# Design review: an antibody Fv against the Aip3p/Bud6 N-terminal domain-containing protein

The target was the Aip3p/Bud6 N-terminal domain-containing protein from Agaricales.

Target sequence: MYAQNPRTSASSSSSSSNHSAQWGKQNSPSDVSAAVHRLLLSTKQLQESLRLWSTGQLTETEVSDVYVTVGTDFNNVIRAFAYHRIDLTDIHSIPQDLRAVLEQCLSEDPSPEALATYMPGVRQVLFKLLKGLQTREAAWKAVKGTMMS

Starting Fv, numbered sequentially along each chain: VH: EVQLVESGGGLVQPGGSLRLSCAASGFTFSEYDMNWVRQAPGKGLEWVGEIYSKANNYTTHYAESVKGRFTISRDDSKNSLYLQMNSLKTEDTAVYYCARVIFYIGPDGSEFWSMDPWGQGTTVTVSS VL: DIVMTQTPLSLSVTPGQPASISCKSSQSVEFFEGIDLLNWVLQKPGQSPQRLIYEASKRASGVPDRFSGSGSGTDFTLKISRVEAEDVGVYYCMQSLFGYTFGQGTKLEIK

A model of the two together, with the target as the first chain:
């Protein structure tokens, strides 16, 4: 799915300051809404990390760590939907598409110009992600309705 | 200034055809989904259809009332949106608006699938 | 298909008094239980529609703070704290989760 995805256990050095209080519960494969919410948050964090990189406030390594978090959150979304028999085949390439744009951006020296060049590509990938989620909303609500009745 | 300007409206007989245009300026047209919405005289707003941006393969969807008769297309090199209307009926008489779909997700906030701006509209009258 | 029902269909208000418009959807318009994709659109006399509120409660740029939106899921309300003459027009709610569906409209008049 994502060829460059490092192991999820690679979240070592910076973890001491800001670990999520949502640990454990949000890894449940059946918790679709929580998984989607977490993914939306990490995609916002990725965009902010690129902005901070462009001004010299974050390193390429720190941006890459956020990308790994996005990849983990994406996989959790895929698994959560799969538990309910809802496939997301049309957007399985999102982590690879995102990595491709990020590698191009981060190969440049940090600058606002580099950000302006590549951020549209990042947003296009995120747009594909959100459309894929949107088209599954009816199926998800039907599953929820059955569970609640 | 972000602007949308519709044109191509007019009087046409039932069974006829007409092509509407929407010229966009002040934003990167190719990055946005677009809608057509109509309003019959004295009536409310009715969604006609949509076309996605290039990133989503220009996918189109239509209201059931126009499916098979209307076709939405776009030319990103001309910043233009089109509505081809065939087999027109008297109930297609309306003012037709184009509207840009607002969508973004960013660190400071997000907007999901609202319409802004709307064009000024172009009038289509289908009558004998 | 999803149905959007507005009440009242017509509203006559003395200047300076509040107004309230209800919009109900036949299905929840909450995107994954986090974002209500419910919009309010104003069409002033002789003008094209303009965006007023998006995501149930967020005001579009340039919209006065006397306009407020609230609600979630299936039940939504637009409130105008003090109606002014420039607020005359037809108010439409619109859901944007399952395609795009408008309510019937509520005509606001000054009496």
């Amino acid at each position: 799915m994502y060829a460059q995805n490092p192991r999820t256990s690679a979240s070592s050095s910076s973890s001491s300051s800001n670990h999520s209080a949502q640990w454990g519960k949000q890894n449940s494969p059946s918790d679709v809404s929580a998984a989607v919410h977490r993914l939306l948050l990490s995609t916002k964090q990725l965009q902010e990390s690129l902005r901070l990189w462009s001004t010299g406030q974050l390193t390429e390594t720190e941006v890459s760590d956020v990308y790994v978090t996005v990849g983990t959150d994406f996989n959790n979304v895929i698994r959560a939907f799969a538990y309910h028999r809802i496939d997301l085949t049309d957007i399985h390439s999102i982590p690879q598409d995102l990595r491709a744009v990020l590698e191009q951006c981060l190969s440049e020296d940090p600058s606002p110009e580099a950000l302006a060049t590549y951020m549209p590509g990042v947003r296009q990938v995120l747009f594909k992600l959100l459309k894929g989620l949107q088209t599954r909303e009816a199926a998800w609500k039907a599953v929820k309705g059955t569970m609640m009745s | 200034e972000v602007q949308l300007v519709e044109s191509g409206g007019g009087l046409v007989q039932p069974g006829g055809s007409l092509r509407l245009s929407c010229a966009a300026s002040g934003f990167t047209f190719s990055e946005y989904d677009m809608n057509w919405v109509r309003q019959a005289p004295g009536k409310g707003l009715e969604w006609v259809g949509e076309i996605y941006s290039k990133a989503n393969n220009y996918t189109t969807h239509y209201a059931e009332s126009v499916k098979g008769r209307f076709t939405i297309s776009r030319d990103d090199s001309k910043n233009s949106l089109y509505l081809q209307m065939n087999s027109l009926k008297t109930e297609d008489t309306a003012v037709y608006y184009c509207a840009r779909v607002i969508f973004y997700i960013g660190p400071d906030g997000s907007e999901f699938w609202s319409m802004d701006p709307w064009g000024q509209g172009t009038t289509v009258t289908v009558s004998s | 298909d999803i149905v959007m029902t507005q009440t009242p269909l017509s509203l006559s208000v003395t200047p300076g008094q509040p107004a309230s418009i209800s919009c109900k959807s036949s299905q929840s318009v909450e995107f994954f239980e986090g974002i209500d994709l419910l919009n309010w659109v104003l069409q002033k006399p002789g003008q094209s529609p303009q965006r007023l509120i998006y995501e149930a409660s967020k005001r579009a740029s340039g919209v006065p703070d006397r306009f407020s939106g609230s609600g979630s899921g299936t039940d939504f309300t637009l409130k105008i704290s003090r109606v002014e003459a420039e607020d005359v027009g037809v108010y439409y709610c619109m859901q944007s989760l399952f395609g795009y569906t408008f309510g019937q409209g509520t005509k606001l008049e000054i009496k």

All structures and binding effects here were predicted rather than measured, and experiments might show something different.

## The heavy-chain CDR-H3 and CDR-H2 loops

Step 1 combined heavy G106S and W113F, and the modelled interaction got much weaker. In CDR-H3, Gly106 had grazed target Lys44 and Gln47, while Trp113 had rested against target Leu130 and Gln134. The variant could not be placed reliably on the target, and this step alone could not separate the two mutations.

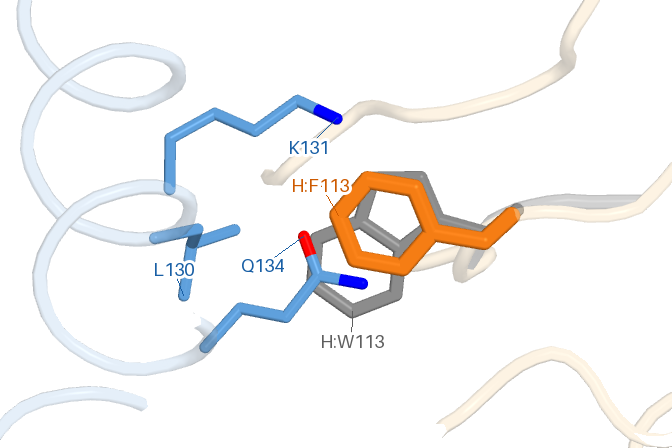
Heavy W113F laid onto the earlier pose, with the old side chain gray, the new one orange, and target Leu130, Lys131 and Gln134 blue. Each close-up shows one of several predicted models, with close polar atoms joined by dashes; some don't hold up in repeat predictions, and the text doesn't count them.

Step 2 paired heavy Y52R with heavy P107D, for a large predicted loss. Tyr52 in CDR-H2 had lain against target Lys131, and Pro107 in CDR-H3 against target Gln47 and Glu48. No dependable pose emerged. Each mutation would put a charge beside a like charge, so repulsion at either site was a plausible cause.

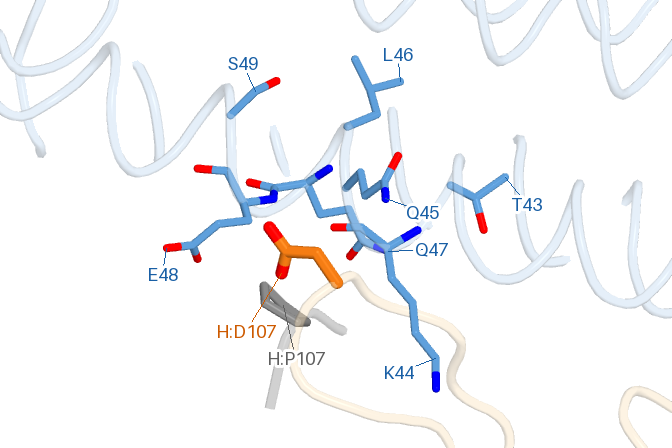
Heavy P107D laid onto the earlier pose, near target Lys44, Gln47 and Glu48.

Step 3 made heavy G106S alone, and the modelled interaction again became far weaker, with no trustworthy placement. Serine was therefore enough to cause a loss like that of step 1. Because the glycine made so little contact, its value probably lay in allowing a backbone conformation that other residues adopt less easily.

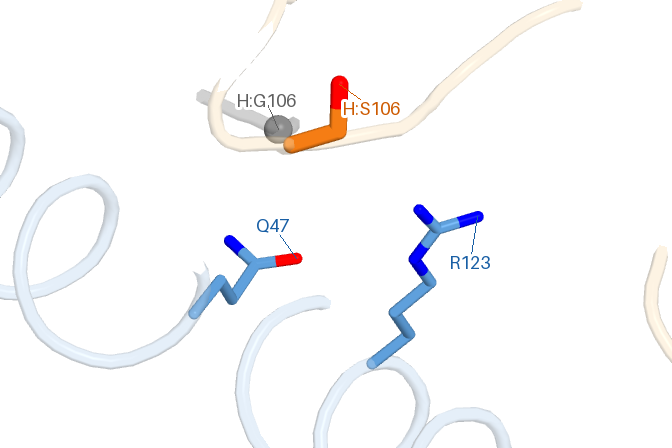
Heavy G106S with target Gln47 and Arg123.

Step 4, heavy P107L, brought a large predicted gain and became the running best. Where proline had met target Gln47 and Glu48, leucine lay against Lys44 and Glu48. Hydrogen bonds also appeared from heavy Ser110 to target Lys44 and from light Glu33 to target Trp140. Leucine may have suited the aliphatic stems of the charged target residues, and removing the proline ring may have let the loop settle.

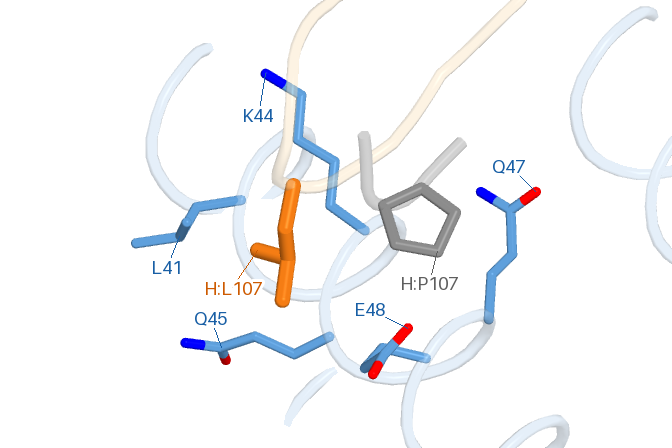
Heavy P107L with target Lys44, Gln47 and Glu48.

Step 5 added heavy W113F to that design and left the modelled interaction about the same, so tryptophan stayed. Both rings covered target Leu130, Lys131 and Gln134, suggesting that a smaller aromatic sufficed. The hydrogen bond from light Glu33 to target Trp140 disappeared at no evident cost.

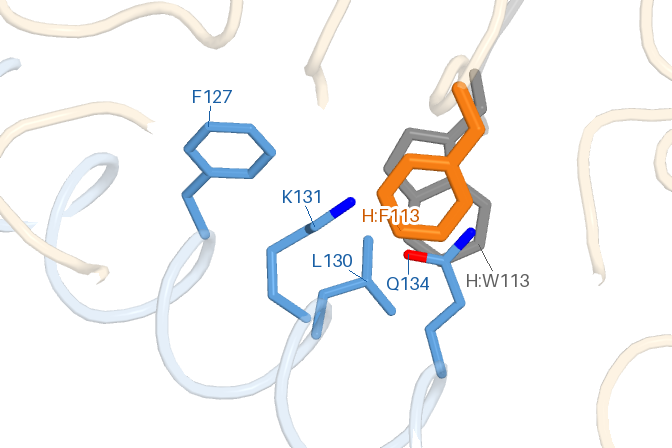
Heavy W113F with target Phe127, Leu130, Lys131 and Gln134.

## The CDR3 loops and the charged flanks

In step 6, heavy I105W and light L97F together produced a large predicted loss. Ile105 in CDR-H3 had touched target Lys44 and Leu130, with a backbone hydrogen bond to Gln47. Leu97 in CDR-L3 had touched target Glu137, with a backbone hydrogen bond to Gln134. Either larger ring might have crowded its site, but the variant gave no reliable pose to show it.

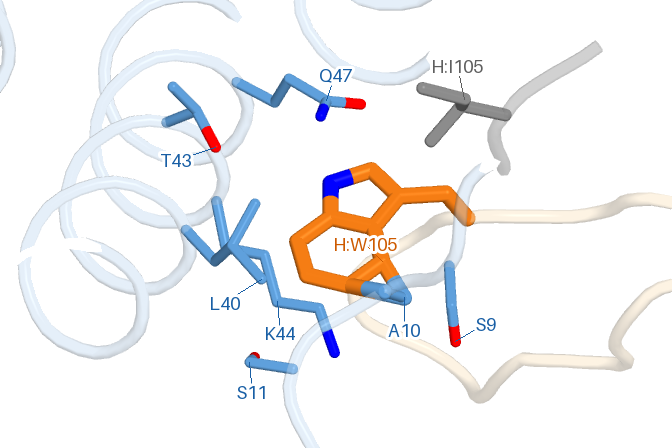
Heavy I105W with target Leu40, Thr43, Lys44 and Gln47.

Step 7 introduced heavy E31R, which made the modelled interaction much weaker. This CDR-H1 glutamate had formed a salt bridge with target Arg123. The variant's placement was uncertain, but reversing the charge presumably turned attraction into repulsion.

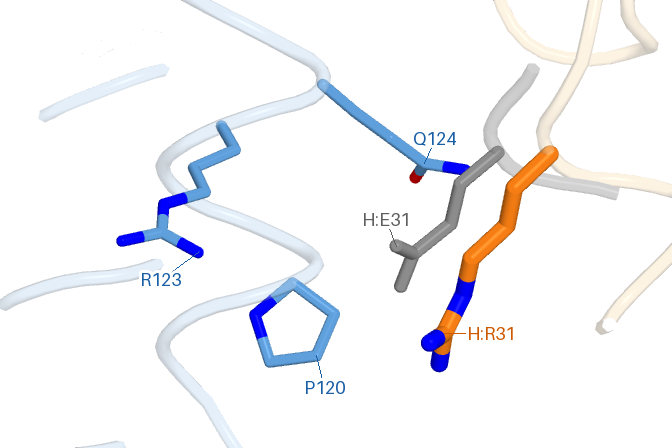
Heavy E31R with target Pro120, Arg123 and Gln124.

Light E33G, in step 8, gave a large predicted loss. In CDR-L1, Glu33 had hydrogen-bonded to target Ser33 and Trp140 and formed a salt bridge with Lys144, despite the like charge of Glu137 nearby. Glycine could supply none of these side-chain interactions and may also have loosened the loop. No convincing complex was found.

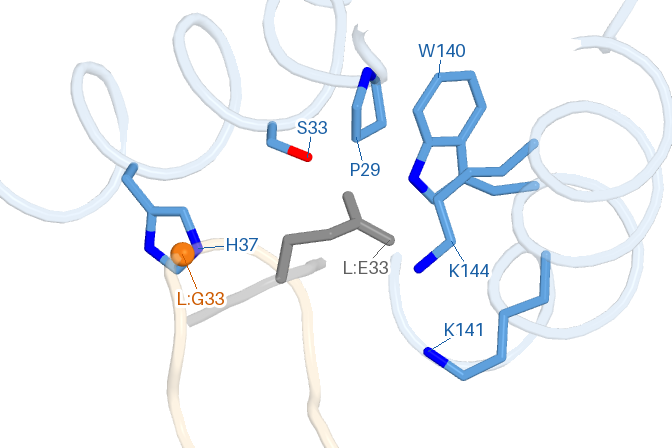
Light E33G laid onto the earlier pose, near target Ser33, Trp140 and Lys144.

Step 9 joined heavy F103I to light L97R, and the modelled interaction weakened sharply. Phe103 in CDR-H3 had covered target Phe127 and Leu130, a hydrophobic patch that a flat ring may fit better than a branched chain. Arginine at light 97 might have paired with target Glu137, but it was also longer than the leucine it replaced. With the pose unresolved, neither mutation could be singled out.

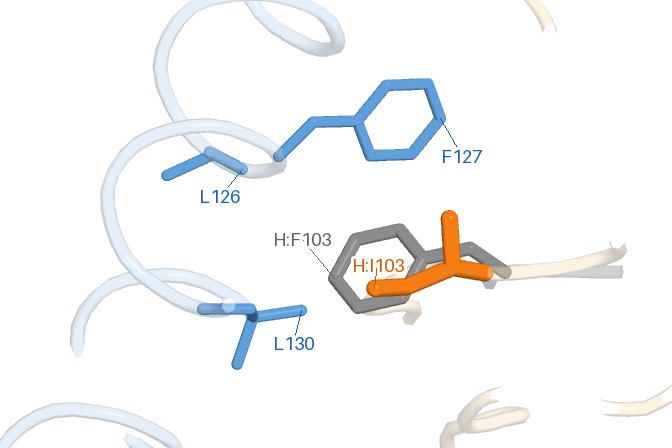
Heavy F103I with target Leu126, Phe127 and Leu130.

Step 10 tried heavy E31K, with a large predicted loss and no settled pose. Like arginine, lysine removed the acidic partner of target Arg123. The matching results pointed to charge more than to side-chain shape.

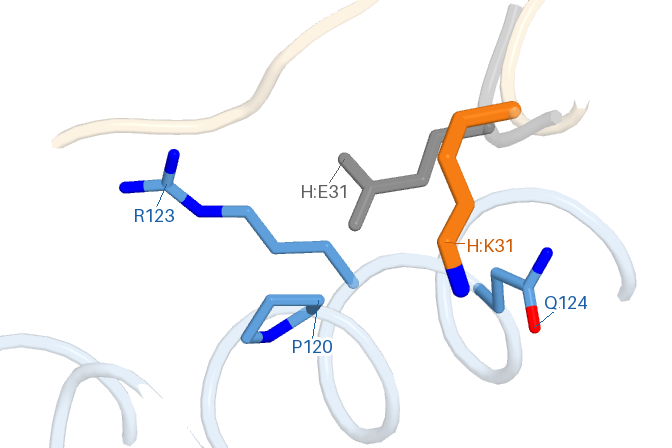
Heavy E31K with target Pro120, Arg123 and Gln124.

## The CDR-L1 edge

Step 11 was light G34A, and the modelled interaction got weaker. Alanine, like glycine, only brushed target His37, but the pose shifted. Light Phe31 came off target Leu130, and light Glu33 lost its hydrogen bond to target Trp140. The added methyl group seemed to disturb the loop without offering a useful contact.

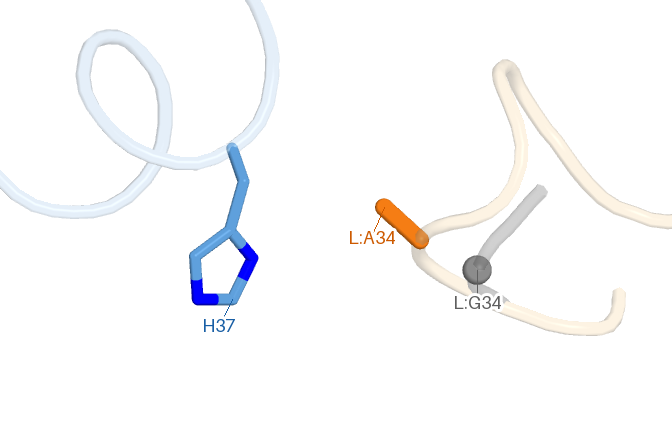
Light G34A with target His37.

Step 12, light E33D, made no appreciable predicted difference and was not kept. Aspartate retained the hydrogen bond to target Ser33 and the salt bridge with Lys144. It gave up the Trp140 bond and the packing against Lys144, but no longer sat close to target Glu137. Set beside the glycine result, this suggested that the acidic group mattered more than its reach.

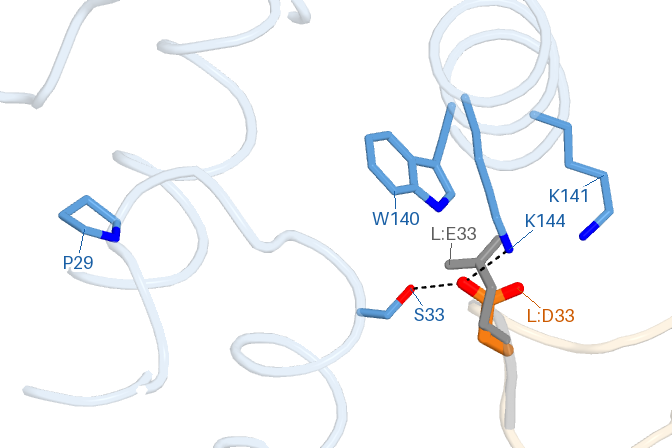
Light E33D with target Ser33, Trp140 and Lys144.

## Around target Phe127 and Glu137

Step 13 combined heavy S53I and G106F, and the result was a predicted loss. In CDR-H2, Ile53 pressed on target Phe127, which serine had only skimmed, while heavy Phe106 reached target Gln47 and Arg51. These added contacts did not explain the outcome. Losing glycine's flexibility would fit step 3, though neither mutation was tested alone.

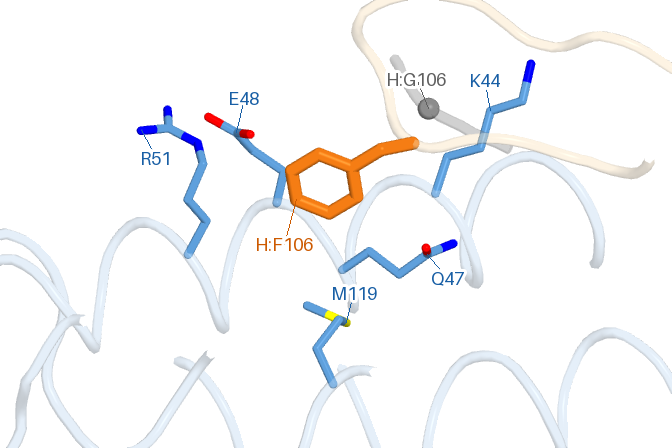
Heavy G106F with target Lys44, Gln47 and Arg51.

Step 14 combined heavy D33E and light L97N, and the modelled interaction got much stronger, so both entered the running best. In CDR-H1, Asp33 had formed a salt bridge with target Lys131, whereas Glu33 lay against target Phe127. Light Asn97 kept the backbone bond to target Gln134 and hydrogen-bonded to Glu137, plausibly a better partner for that carboxylate than leucine.

Elsewhere, the heavy Glu31 backbone and heavy Ser53 gained hydrogen bonds to target Gln124, and heavy Tyr52 met target Phe127. Light Glu30 and Glu33 lost their hydrogen bonds to target Lys141 and Trp140, respectively, and light Phe98 left target Ala138. The predicted gain could be credited only to the pair.

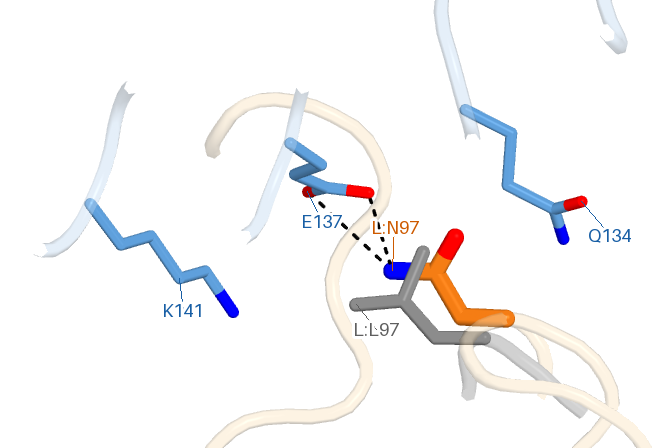
Light L97N with target Gln134, Glu137 and Lys141.

## Along the target helix from Val32 to Glu48

With light F32R in step 15 came a large predicted loss. This CDR-L1 phenylalanine had nestled among target Val32, Val36, Phe81, Leu133, Glu137 and Trp140. The variant adopted a different pose, with arginine hydrogen-bonding to target Thr43, Gln47 and the Leu126 backbone and lying against Leu126, Phe127 and Leu130. The mostly hydrophobic pocket probably could not accommodate a charge, leaving the Fv without an anchor.

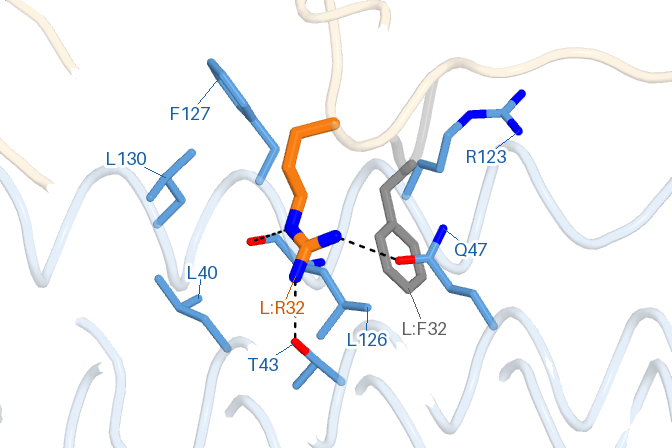
Light F32R, with the old binder laid onto the new pose, near target Thr43, Gln47, Leu126, Phe127 and Leu130.

Step 16 made heavy L107F and left the modelled interaction essentially unchanged, so leucine stayed. In the running best, leucine rested on target Glu48. Phenylalanine also reached Lys44 and Gln45, and the light Glu30 backbone regained its bond to target Lys141. The extra contacts brought no clear predicted benefit.

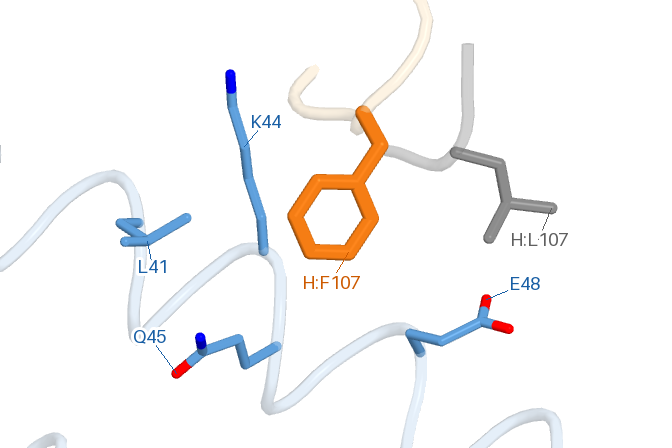
Heavy L107F, with the old binder laid onto the new pose, near target Lys44, Gln45 and Glu48.

## The whole interface

The overall best was the design from step 14, carrying heavy D33E, heavy P107L and light L97N. It showed a large predicted gain over the start, and its interface was modelled with confidence.

Final Fv: VH: EVQLVESGGGLVQPGGSLRLSCAASGFTFSEYEMNWVRQAPGKGLEWVGEIYSKANNYTTHYAESVKGRFTISRDDSKNSLYLQMNSLKTEDTAVYYCARVIFYIGLDGSEFWSMDPWGQGTTVTVSS VL: DIVMTQTPLSLSVTPGQPASISCKSSQSVEFFEGIDLLNWVLQKPGQSPQRLIYEASKRASGVPDRFSGSGSGTDFTLKISRVEAEDVGVYYCMQSNFGYTFGQGTKLEIK

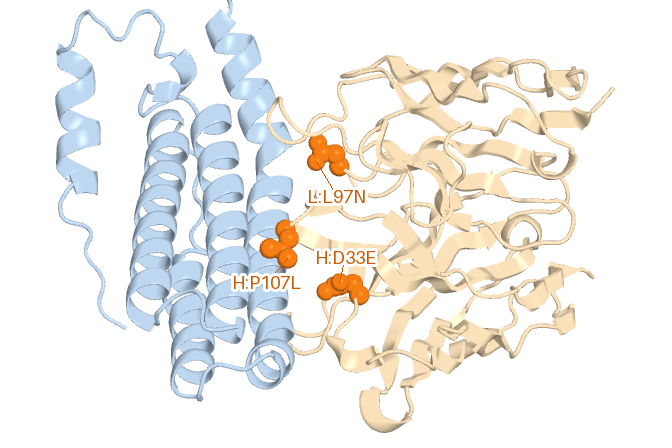
The final complex, with the target pale blue, the binder pale orange, and side chains that differ from the start as orange spheres.

The predictions favored aromatic residues on two hydrophobic areas: light Phe32 in the pocket by target Val36, Phe81 and Trp140, and heavy Phe103, Phe112 and Trp113 around target Leu130, with heavy Ile105 alongside. Heavy 113 accepted phenylalanine as well. Heavy 107 did best with leucine or phenylalanine against target Glu48.

Around these areas, they favored glutamate at heavy 31, near target Arg123 and Gln124, and either acid at light 33, facing target Lys144. Heavy Glu33 on target Phe127 and light Asn97 on target Glu137 were supported as a pair.

They disfavored positive charge at heavy 31 or light 32, removal of the light 33 side chain, and replacement of heavy Gly106 or light Gly34, although both glycines made little contact. Heavy Y52R, S53I, F103I, I105W and P107D, and light L97F and L97R, appeared only in pairs with predicted losses, so their individual effects remained unknown.